The target was a DUF4402 domain-containing protein from Deinococcus.

Target sequence: MSLFSTGRRLLVSFAVLGALALPAQAAQVSLGLQANATLSSVGFGAHTTVETPLNAAGTLRLRGSVEGNLNLGGVPDILLDVSLIQRYDAFYVGLGAGSGVAFDFVDHGSSFPGIVLSPIFLANVHGILGTTLSGGTTVEGVLRVGAVPRLEARVSFPLR

Starting minibinder sequence: DNEELEKLIPELLDKFFEYLKNLDSDKAKKLKEEIKKLAKKIVKLIKKDHPIFVPFFEAFELLGKEYGIDDIGGFALDSVNPKSWPEQRKLLQN

Predicted complex (target, then binder):
Amino acid sequence: MSLFSTGRRLLVSFAVLGALALPAQAAQVSLGLQANATLSSVGFGAHTTVETPLNAAGTLRLRGSVEGNLNLGGVPDILLDVSLIQRYDAFYVGLGAGSGVAFDFVDHGSSFPGIVLSPIFLANVHGILGTTLSGGTTVEGVLRVGAVPRLEARVSFPLR
Amino acid sequence: DNEELEKLIPELLDKFFEYLKNLDSDKAKKLKEEIKKLAKKIVKLIKKDHPIFVPFFEAFELLGKEYGIDDIGGFALDSVNPKSWPEQRKLLQN
Repeated sequence: MSLFSTGRRLLVSFAVLGALALPAQAAQVSLGLQANATLSSVGFGAHTTVETPLNAAGTLRLRGSVEGNLNLGGVPDILLDVSLIQRYDAFYVGLGAGSGVAFDFVDHGSSFPGIVLSPIFLANVHGILGTTLSGGTTVEGVLRVGAVPRLEARVSFPLR
Repeated sequence: DNEELEKLIPELLDKFFEYLKNLDSDKAKKLKEEIKKLAKKIVKLIKKDHPIFVPFFEAFELLGKEYGIDDIGGFALDSVNPKSWPEQRKLLQN
């Protein structure tokens, strides 16, 4: 991949992911932290979510999520997801899909430009199993299946 | 006005679980296309009734196109089968 096409991928990636920053007024918004593990790395980070009910009972919900991770044994990444959540009395489950970008720093040694940020596209289908604690805090596990499989534990705090 | 979504989402889930049961069979290709067709219908309704999610779907497509993934829905569905992972890793590196 040439430096020109890498620069364009970085520009598009930042533009797209940055545009997702604004929450809508009618949705439930949460902020949280996560830990993740892949076959070769462990990491942690933070996320925001928006959820809206799809039925009158509020038990079927649509979720959007953006998370960022710093990974030991890997590179930092930003992931975005759309998920369906089904709530039961004691727990909830979910199924969704996501994409994102990992930001690899490639060392060219003495060659100009030296160290270059090289973006890598990520994609996944994921399952969610979680529970809501008193006060509205949620704790959930996420299994992301794709070319770079990932297991996550997430804690989220409702903001409104 | 989510009545159509409440109807279609269980159908999508049923087809997806049937797909998981049949990943290595002749049925997988047909189920994959049925899931994609139903998912497109559902996404269209979500964009109409829940516009806060429009940027998420547009982001998926734009990122896919920029990285050479013409059919991101198909790419994601393929990725649940570990047999797809070596080829997908090659594409993601380039």

All structures were computed, and the effects on binding were estimated from them without any experimental test.

The first mutant carried F60L in helix 3 of the binder, where Phe60 lay against target strand residues Leu80, Asp81, Val82, Gly98 and Ser99. In the prediction, this mutant looked like a step backward from its parent, the starting design. It could not be placed on the target with confidence, so the contacts of Leu60 were unknown. A branched, wholly nonpolar side chain may have fitted this partly polar patch poorly, and the edit was dropped.

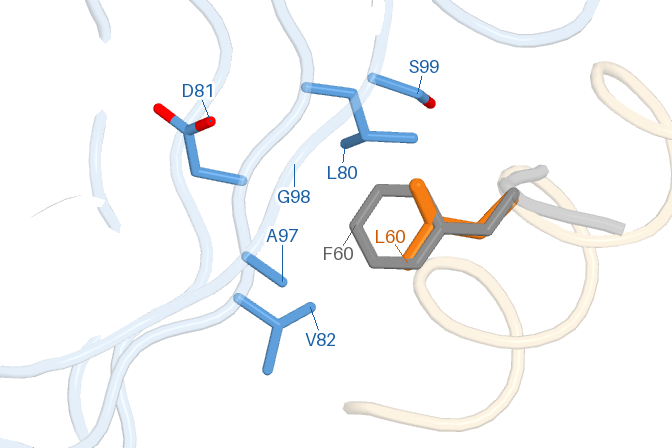
F60L is shown with target Leu80, Asp81, Val82 and Ser99, with the old side chain in gray, the new one in orange and target residues in blue. Dashes in these pictures mark polar contacts in a single prediction; the discussion ignores those that don't recur across predictions.

I9L changed the branching of Ile9 in binder helix 1, which touched Leu84 on a target strand. The edit probably left the binder holding the target less tightly, according to the calculation. No reliable bound arrangement emerged to explain the loss. Because isoleucine and leucine are alike in size and hydrophobicity, side-chain shape may have mattered here, and Ile9 was kept.

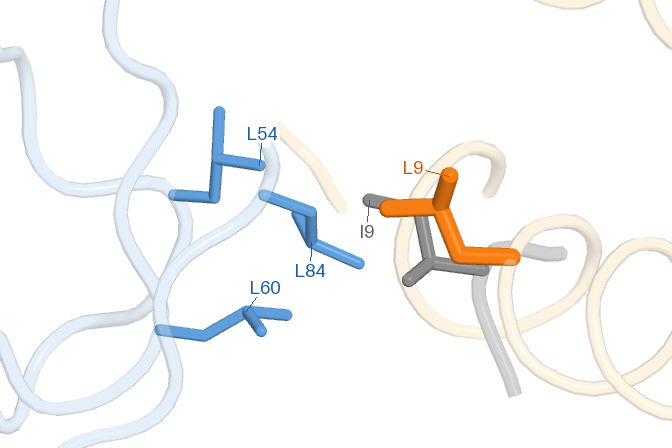
I9L is shown beside target Leu54, Leu60 and Leu84.

E66R reversed the charge of Glu66 in binder helix 3, a residue with no consistent target contact in the starting design. After this edit, the binder was predicted to hold the target more loosely than the parent did. Its position on the target was uncertain. Repulsion from the nearby target residues Arg8 and Arg9 was a plausible cause, although no modeled contact established it, and the parent stayed as it was.

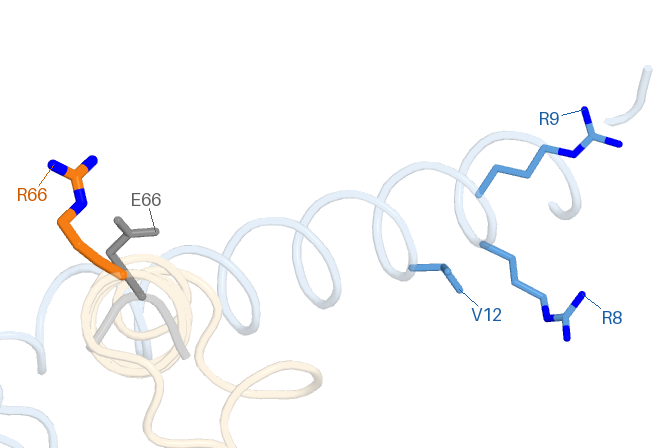
E66R is shown with target Arg8, Arg9 and Val12.

E6F put an aromatic ring in place of Glu6 in binder helix 1, which rested against Asn55 in a target loop. Computed binding went down relative to the parent. The complex was too uncertain for contacts to be assigned to Phe6. A large hydrophobic group may have been ill suited to a site beside a polar loop residue, and the edit was discarded.

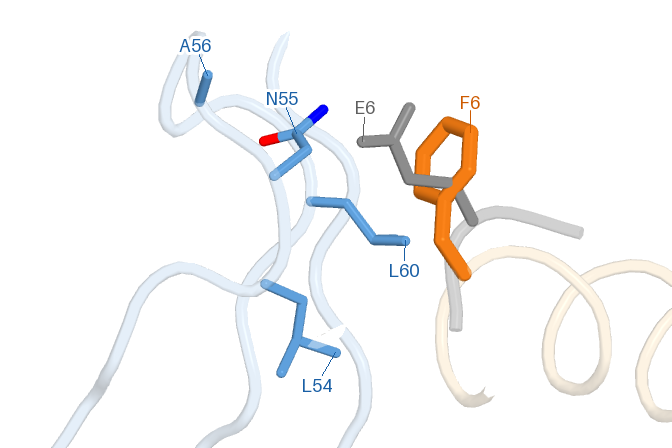
E6F is shown near target Leu54, Asn55, Ala56 and Leu60.

F60Q replaced binder Phe60, whose ring covered target Leu80, Asp81, Val82, Gly98 and Ser99, with a flexible side chain ending in an amide. The variant showed better predicted binding and became the parent. Gln60 retained only the contact with target Leu80. Elsewhere, binder Arg89 came to rest against target Ala147, while binder Phe56 lost target Val66. The contacts did not readily explain the gain. Since leucine had done worse than phenylalanine, removing the ring was not sufficient, and the polarity or slimmer shape of glutamine may have suited the area around target Asp81 and Ser99.

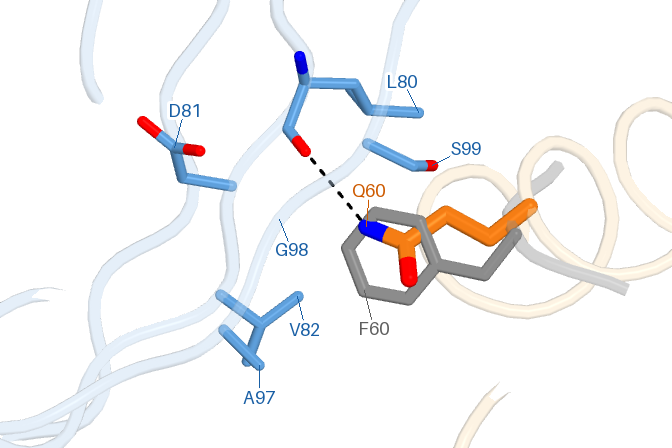
F60Q is shown with target Leu80, Asp81, Val82, Gly98 and Ser99.

On the F60Q background, L13Y enlarged Leu13 of binder helix 1, which only grazed target Leu95. In the model, this mutant looked like a wash. Tyr13 lay against target Leu84 and Leu95 and formed a hydrogen bond to the Leu84 backbone, but binder Phe75 lost its contact with target Phe121. The local gain may have been offset by that loss or by the cost of stripping water from the hydroxyl. The edit was not carried forward.

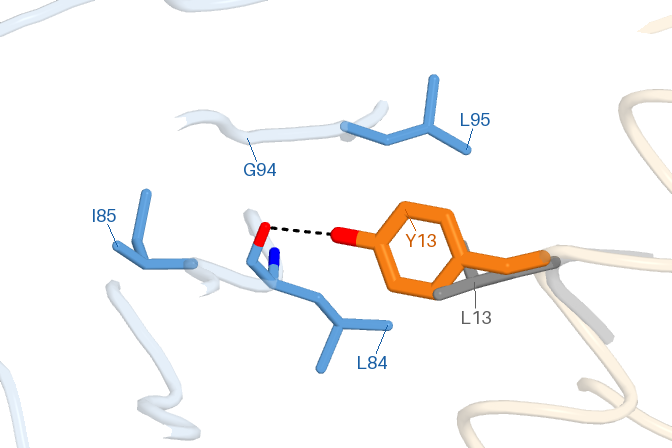
L13Y is shown beside target Leu84, Ile85, Gly94 and Leu95.

E66W returned to binder Glu66, which in the F60Q parent touched target Arg8, Arg9 and Val12 and formed a salt bridge with Arg8. The edit was expected to leave the binder attached far less tightly. Trp66 found no lasting partner, and the binder shifted on the target. Binder Phe56, Gln60 and Tyr67 lost their contacts with target Val50, Leu80 and Arg9, respectively. Together with E66R, this suggested that the basic, polar N-terminal segment of the target favored a carboxylate over a cation or a bulky ring, and Glu66 stayed.

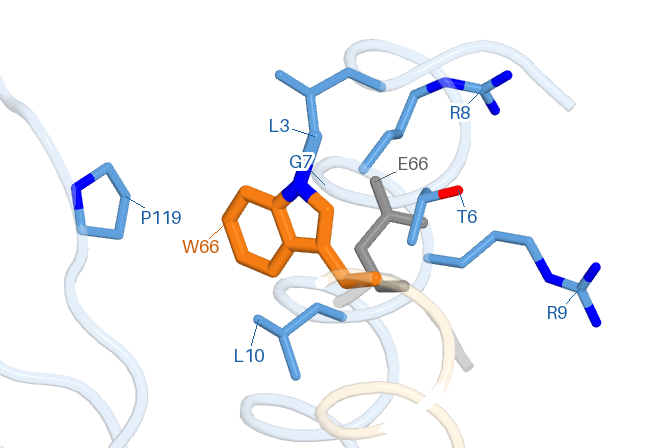
E66W is shown with target Leu3, Thr6, Arg8, Arg9 and Leu10.

I9F introduced a ring at binder Ile9, the helix 1 neighbor of target Leu84. With this edit, the modeled binder held the target more loosely than the parent did. Phe9 nevertheless reached target Leu60, Leu84 and Leu95. Binder Leu5 also met target Leu54, binder Leu13 met target Leu95, and binder Glu6 formed a hydrogen bond to target Asn55. These added contacts did not account for the decline. As both leucine and phenylalanine had fallen short, the site appeared to prefer the compact, beta-branched shape of isoleucine, which was retained.

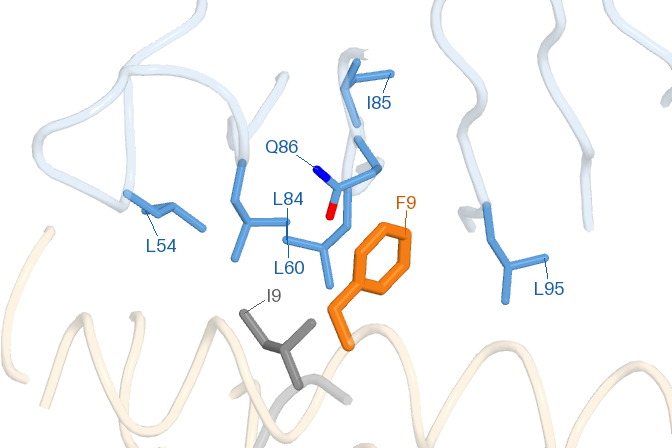
I9F is shown among target Leu54, Leu60, Leu84 and Leu95.

E6A trimmed binder Glu6, which touched target Asn55, to a methyl side chain. Predicted binding was flat against the parent. Ala6 made no persistent contact with the target, which implied that neither the negative charge nor the contact with Asn55 contributed much. The earlier loss with phenylalanine therefore more likely came from adding the ring than from removing glutamate, although the two mutants had different parents. Glu6 remained in place.

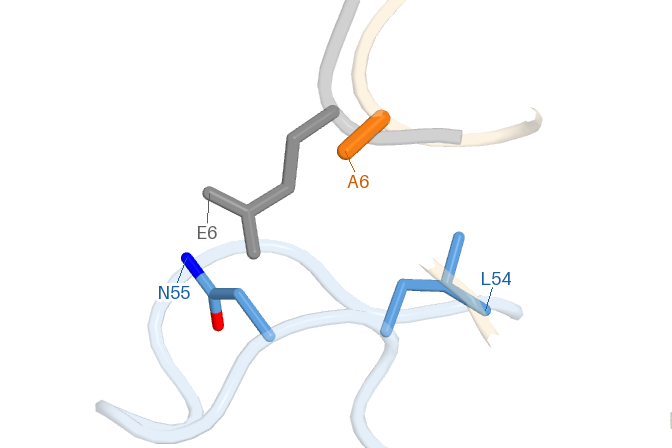
E6A is shown next to target Leu54 and Asn55.

Q93E placed a negative charge near the end of binder helix 5, where Gln93 made only glancing contact with target Met1 and Ile120. The variant showed essentially unchanged binding in the calculation. Glu93 did not engage the target in any sustained way. This position probably lay too far toward the rim of the interface for the difference between an amide and an acid to matter, and the edit was set aside.

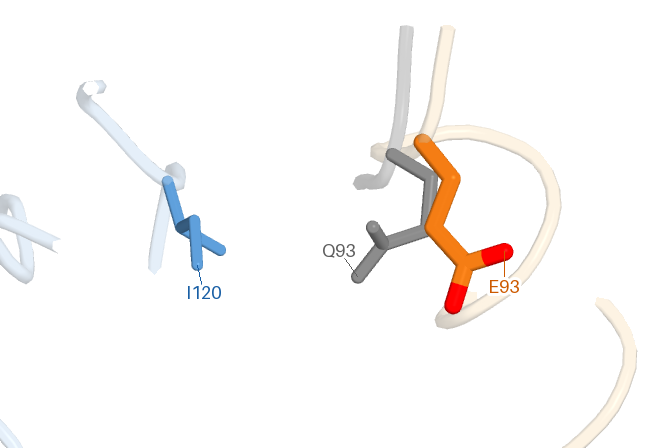
Q93E is shown with target Ile120.

S79A removed the hydroxyl from Ser79 in binder helix 4, which brushed target Val145 and Gly146. As modeled, the mutant looked like a setback. Ala79 settled against target Gly146 and binder Ile52 gained target Ala24, while binder Phe75 parted from target Phe121. The lost aromatic contact may have outweighed the gains, or a small polar group may have been preferable beside the backbone of the target loop. No hydrogen bond from Ser79 to the target was seen to support the second idea. Serine was kept.

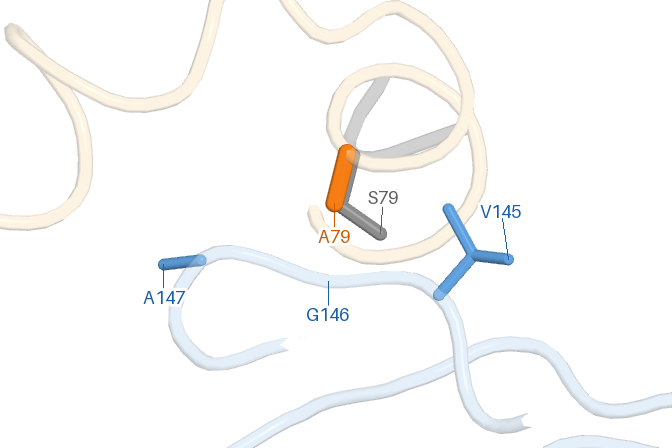
S79A is shown beside target Val145, Gly146 and Ala147.

Q88R put a longer, positively charged side chain at Gln88 in binder helix 5, which had no regular partner on the target. By the computed estimate, the edit probably left binding about as tight as before. Arg88 reached target Ala147, and binder Leu13 and Ser79 gained contacts with target Leu95 and Gly146, respectively. In exchange, binder Trp85 lost target Gly146 and binder Leu92 lost target Phe121. The contacts seemed to have been redistributed without net benefit, so the parent was unchanged.

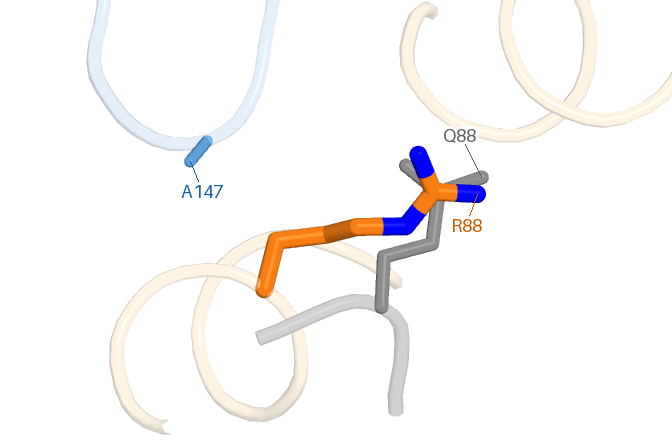
Q88R is shown with target Ala147.

Y67H substituted a smaller, more polar ring for Tyr67 of binder helix 3, which sat against target Arg9, Pro119 and Phe121. After the edit, the binder was predicted to grip the target more loosely than the parent did. His67 touched only target Phe121. Further along the same helix, binder Phe56 lost target Val50 and Leu80, and binder Gln60 also lost Leu80. Histidine probably offered too little nonpolar surface to span this site and keep the helix seated, and it was not adopted.

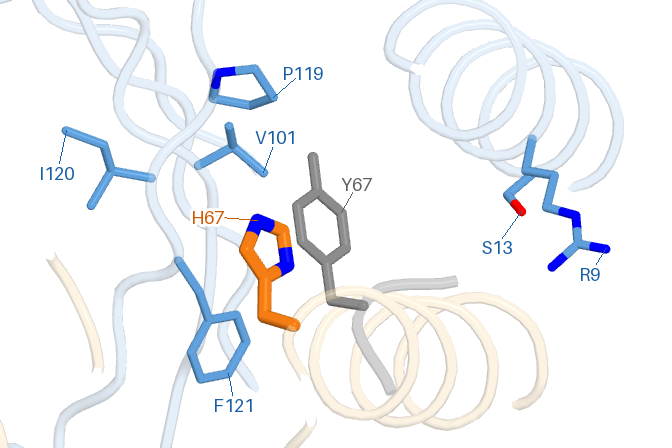
Y67H is shown with target Arg9, Val101, Pro119, Ile120 and Phe121.

G64S added a small polar side chain at Gly64 in binder helix 3, which lay just within reach of target Phe121. Computed binding stayed level with that of the parent. Ser64 formed no stable target contact, and binder Phe16, Phe56 and Phe75 lost target Val125, Val50 and Phe121, respectively. The neutral outcome was not obvious from these losses. Serine is generally more favorable than glycine within a helix, which may have compensated, but the edit was not taken forward.

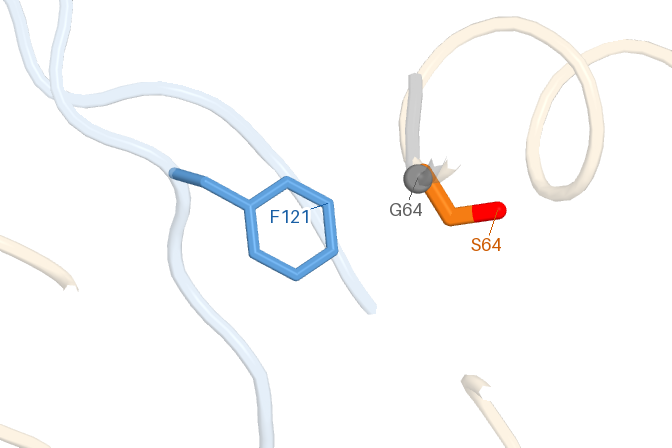
G64S is shown next to target Phe121.

Y67L exchanged the ring of binder Tyr67, in contact with target Arg9, Pro119 and Phe121, for a shorter aliphatic group. The variant showed poorer predicted binding. Like histidine, Leu67 kept only target Phe121. Binder Pro55 gained target Leu17 and binder Leu63 gained target Leu10 and Ser99, but binder Glu66 lost target Arg8 and Arg9, including the salt bridge to Arg8. Hydrophobicity alone thus seemed insufficient at position 67, where the reach and flat face of a six-membered ring probably mattered. The edit was dropped.

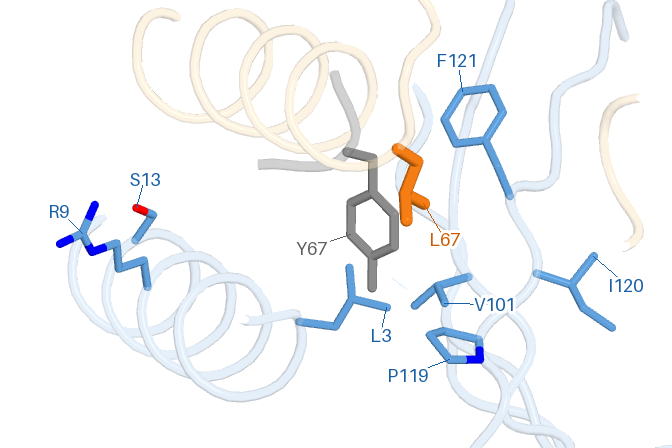
Y67L is shown among target Leu3, Arg9, Val101, Pro119 and Phe121.

E6K reversed the charge of binder Glu6, next to target Asn55. In the prediction, the mutant looked neither better nor worse than the parent. Lys6 preserved the contact with Asn55, and binder Leu13 picked up target Leu84. With glutamate, alanine and lysine behaving alike, this position appeared indifferent to charge, and only the aromatic replacement had been penalized. The parent again kept Glu6.

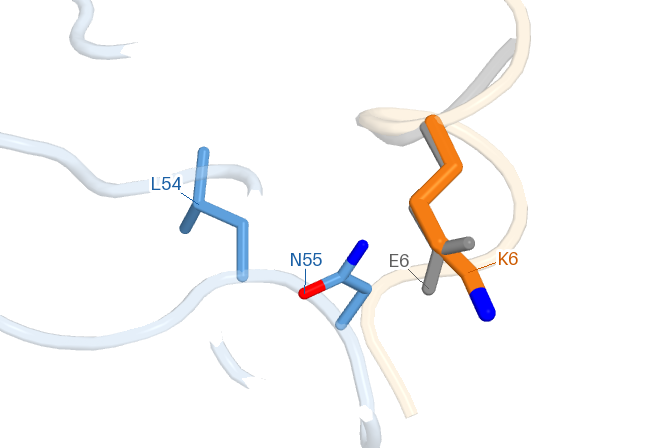
E6K is shown beside target Leu54 and Asn55.

Y67F removed the hydroxyl from binder Tyr67, whose side chain met target Arg9, Pro119 and Phe121. According to the model, the edit probably left the binder bound more tightly, and F60Q/Y67F became the parent. Phe67 kept those partners and added target Val101 and Ile120. Binder Ile52 took over the contact with target Val50 from binder Phe56, and binder Glu66 lost target Arg9. The ring presumably supplied the reach that histidine and leucine lacked, and without a hydroxyl to bury it could settle more fully among the nonpolar side chains.

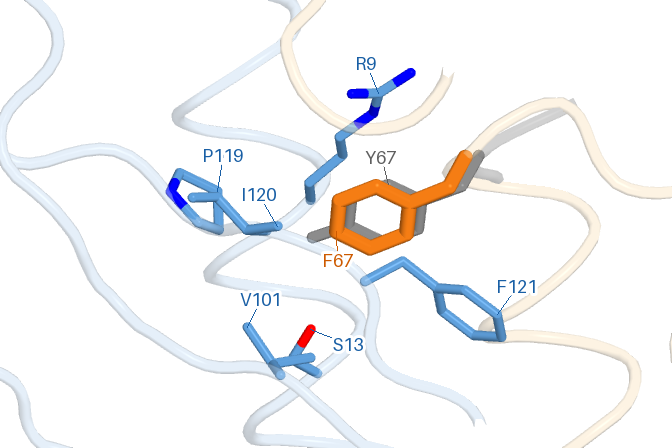
Y67F is shown with target Arg9, Val101, Pro119, Ile120 and Phe121.

A76I enlarged Ala76 in binder helix 4, which made only marginal contact with target Val125. After this edit, the binder was predicted to hold the target far more tightly than the F60Q/Y67F parent did, and the edit was kept. Ile76 rested on target Ala97. In binder helix 3, Gln60 gained a contact and a hydrogen bond with target Ser99, Pro55 met target Leu17, and Ile52 lost target Pro23. Isoleucine probably filled space left between small side chains over the target strands, and it may also have helped to seat the neighboring helix so that Gln60 could use its amide.

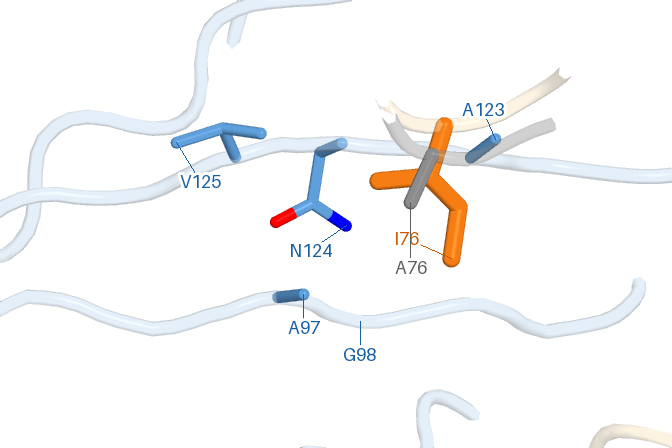
A76I is shown with target Ala97, Gly98, Ala123 and Val125.

The best design overall was F60Q/Y67F/A76I, which had a confidently modeled interface and far better predicted binding than the starting design.

Final minibinder sequence: DNEELEKLIPELLDKFFEYLKNLDSDKAKKLKEEIKKLAKKIVKLIKKDHPIFVPFFEAQELLGKEFGIDDIGGFILDSVNPKSWPEQRKLLQN

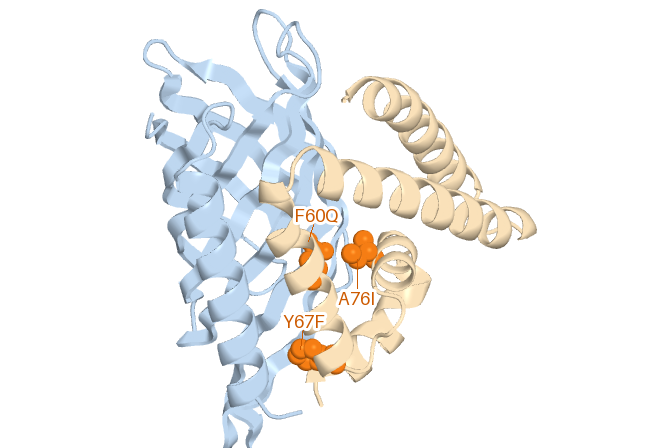
The whole final complex is shown with the target in pale blue, the binder in pale orange and the side chains changed by F60Q/Y67F/A76I as orange spheres.

Taken together, the predictions favored a broad hydrophobic binder face laid across the target strands, with helix 3 carrying much of the interface. Binder Phe53, Phe56 and Phe57 covered target Leu62 to Val66 and Val82, while binder Pro55, Phe56 and Ala59 met the target helix bearing Phe14 and Leu17. Target Phe121 was surrounded by binder Leu63, Phe67, Ile69, Ile72, Phe75 and Leu92. Binder Phe16 and Phe17 lay on target Leu95, and binder Trp85 and Arg89 held the target loop around Ala147. Most of these positions were never edited, so their roles were inferred from contacts alone.

Among the binder positions tested, the predictions favored isoleucine at 76, opposite target Ala97, and phenylalanine at 67, against target Val101 and Pro119 to Phe121. They also favored isoleucine at 9, beside target Leu84. Polar residues were preferred at 60, where glutamine formed a hydrogen bond to target Ser99, at 79, where serine did better than alanine, and at 66. Binder Glu66 paired with target Arg8 in an earlier parent but touched target Met1 and hydrogen-bonded to target Thr6 in the final model, so its exact partner was less certain than the preference for glutamate.

The edits at binder positions 13, 64, 88 and 93 made little predicted difference, as did the charge at 6. The predictions argued against leucine at 60, histidine or leucine at 67, arginine or tryptophan at 66, leucine or phenylalanine at 9, alanine at 79 and phenylalanine at 6. Extra contacts alone were a poor guide to computed binding, and added bulk was favored only at position 76, where a small binder residue faced small nonpolar residues of the target.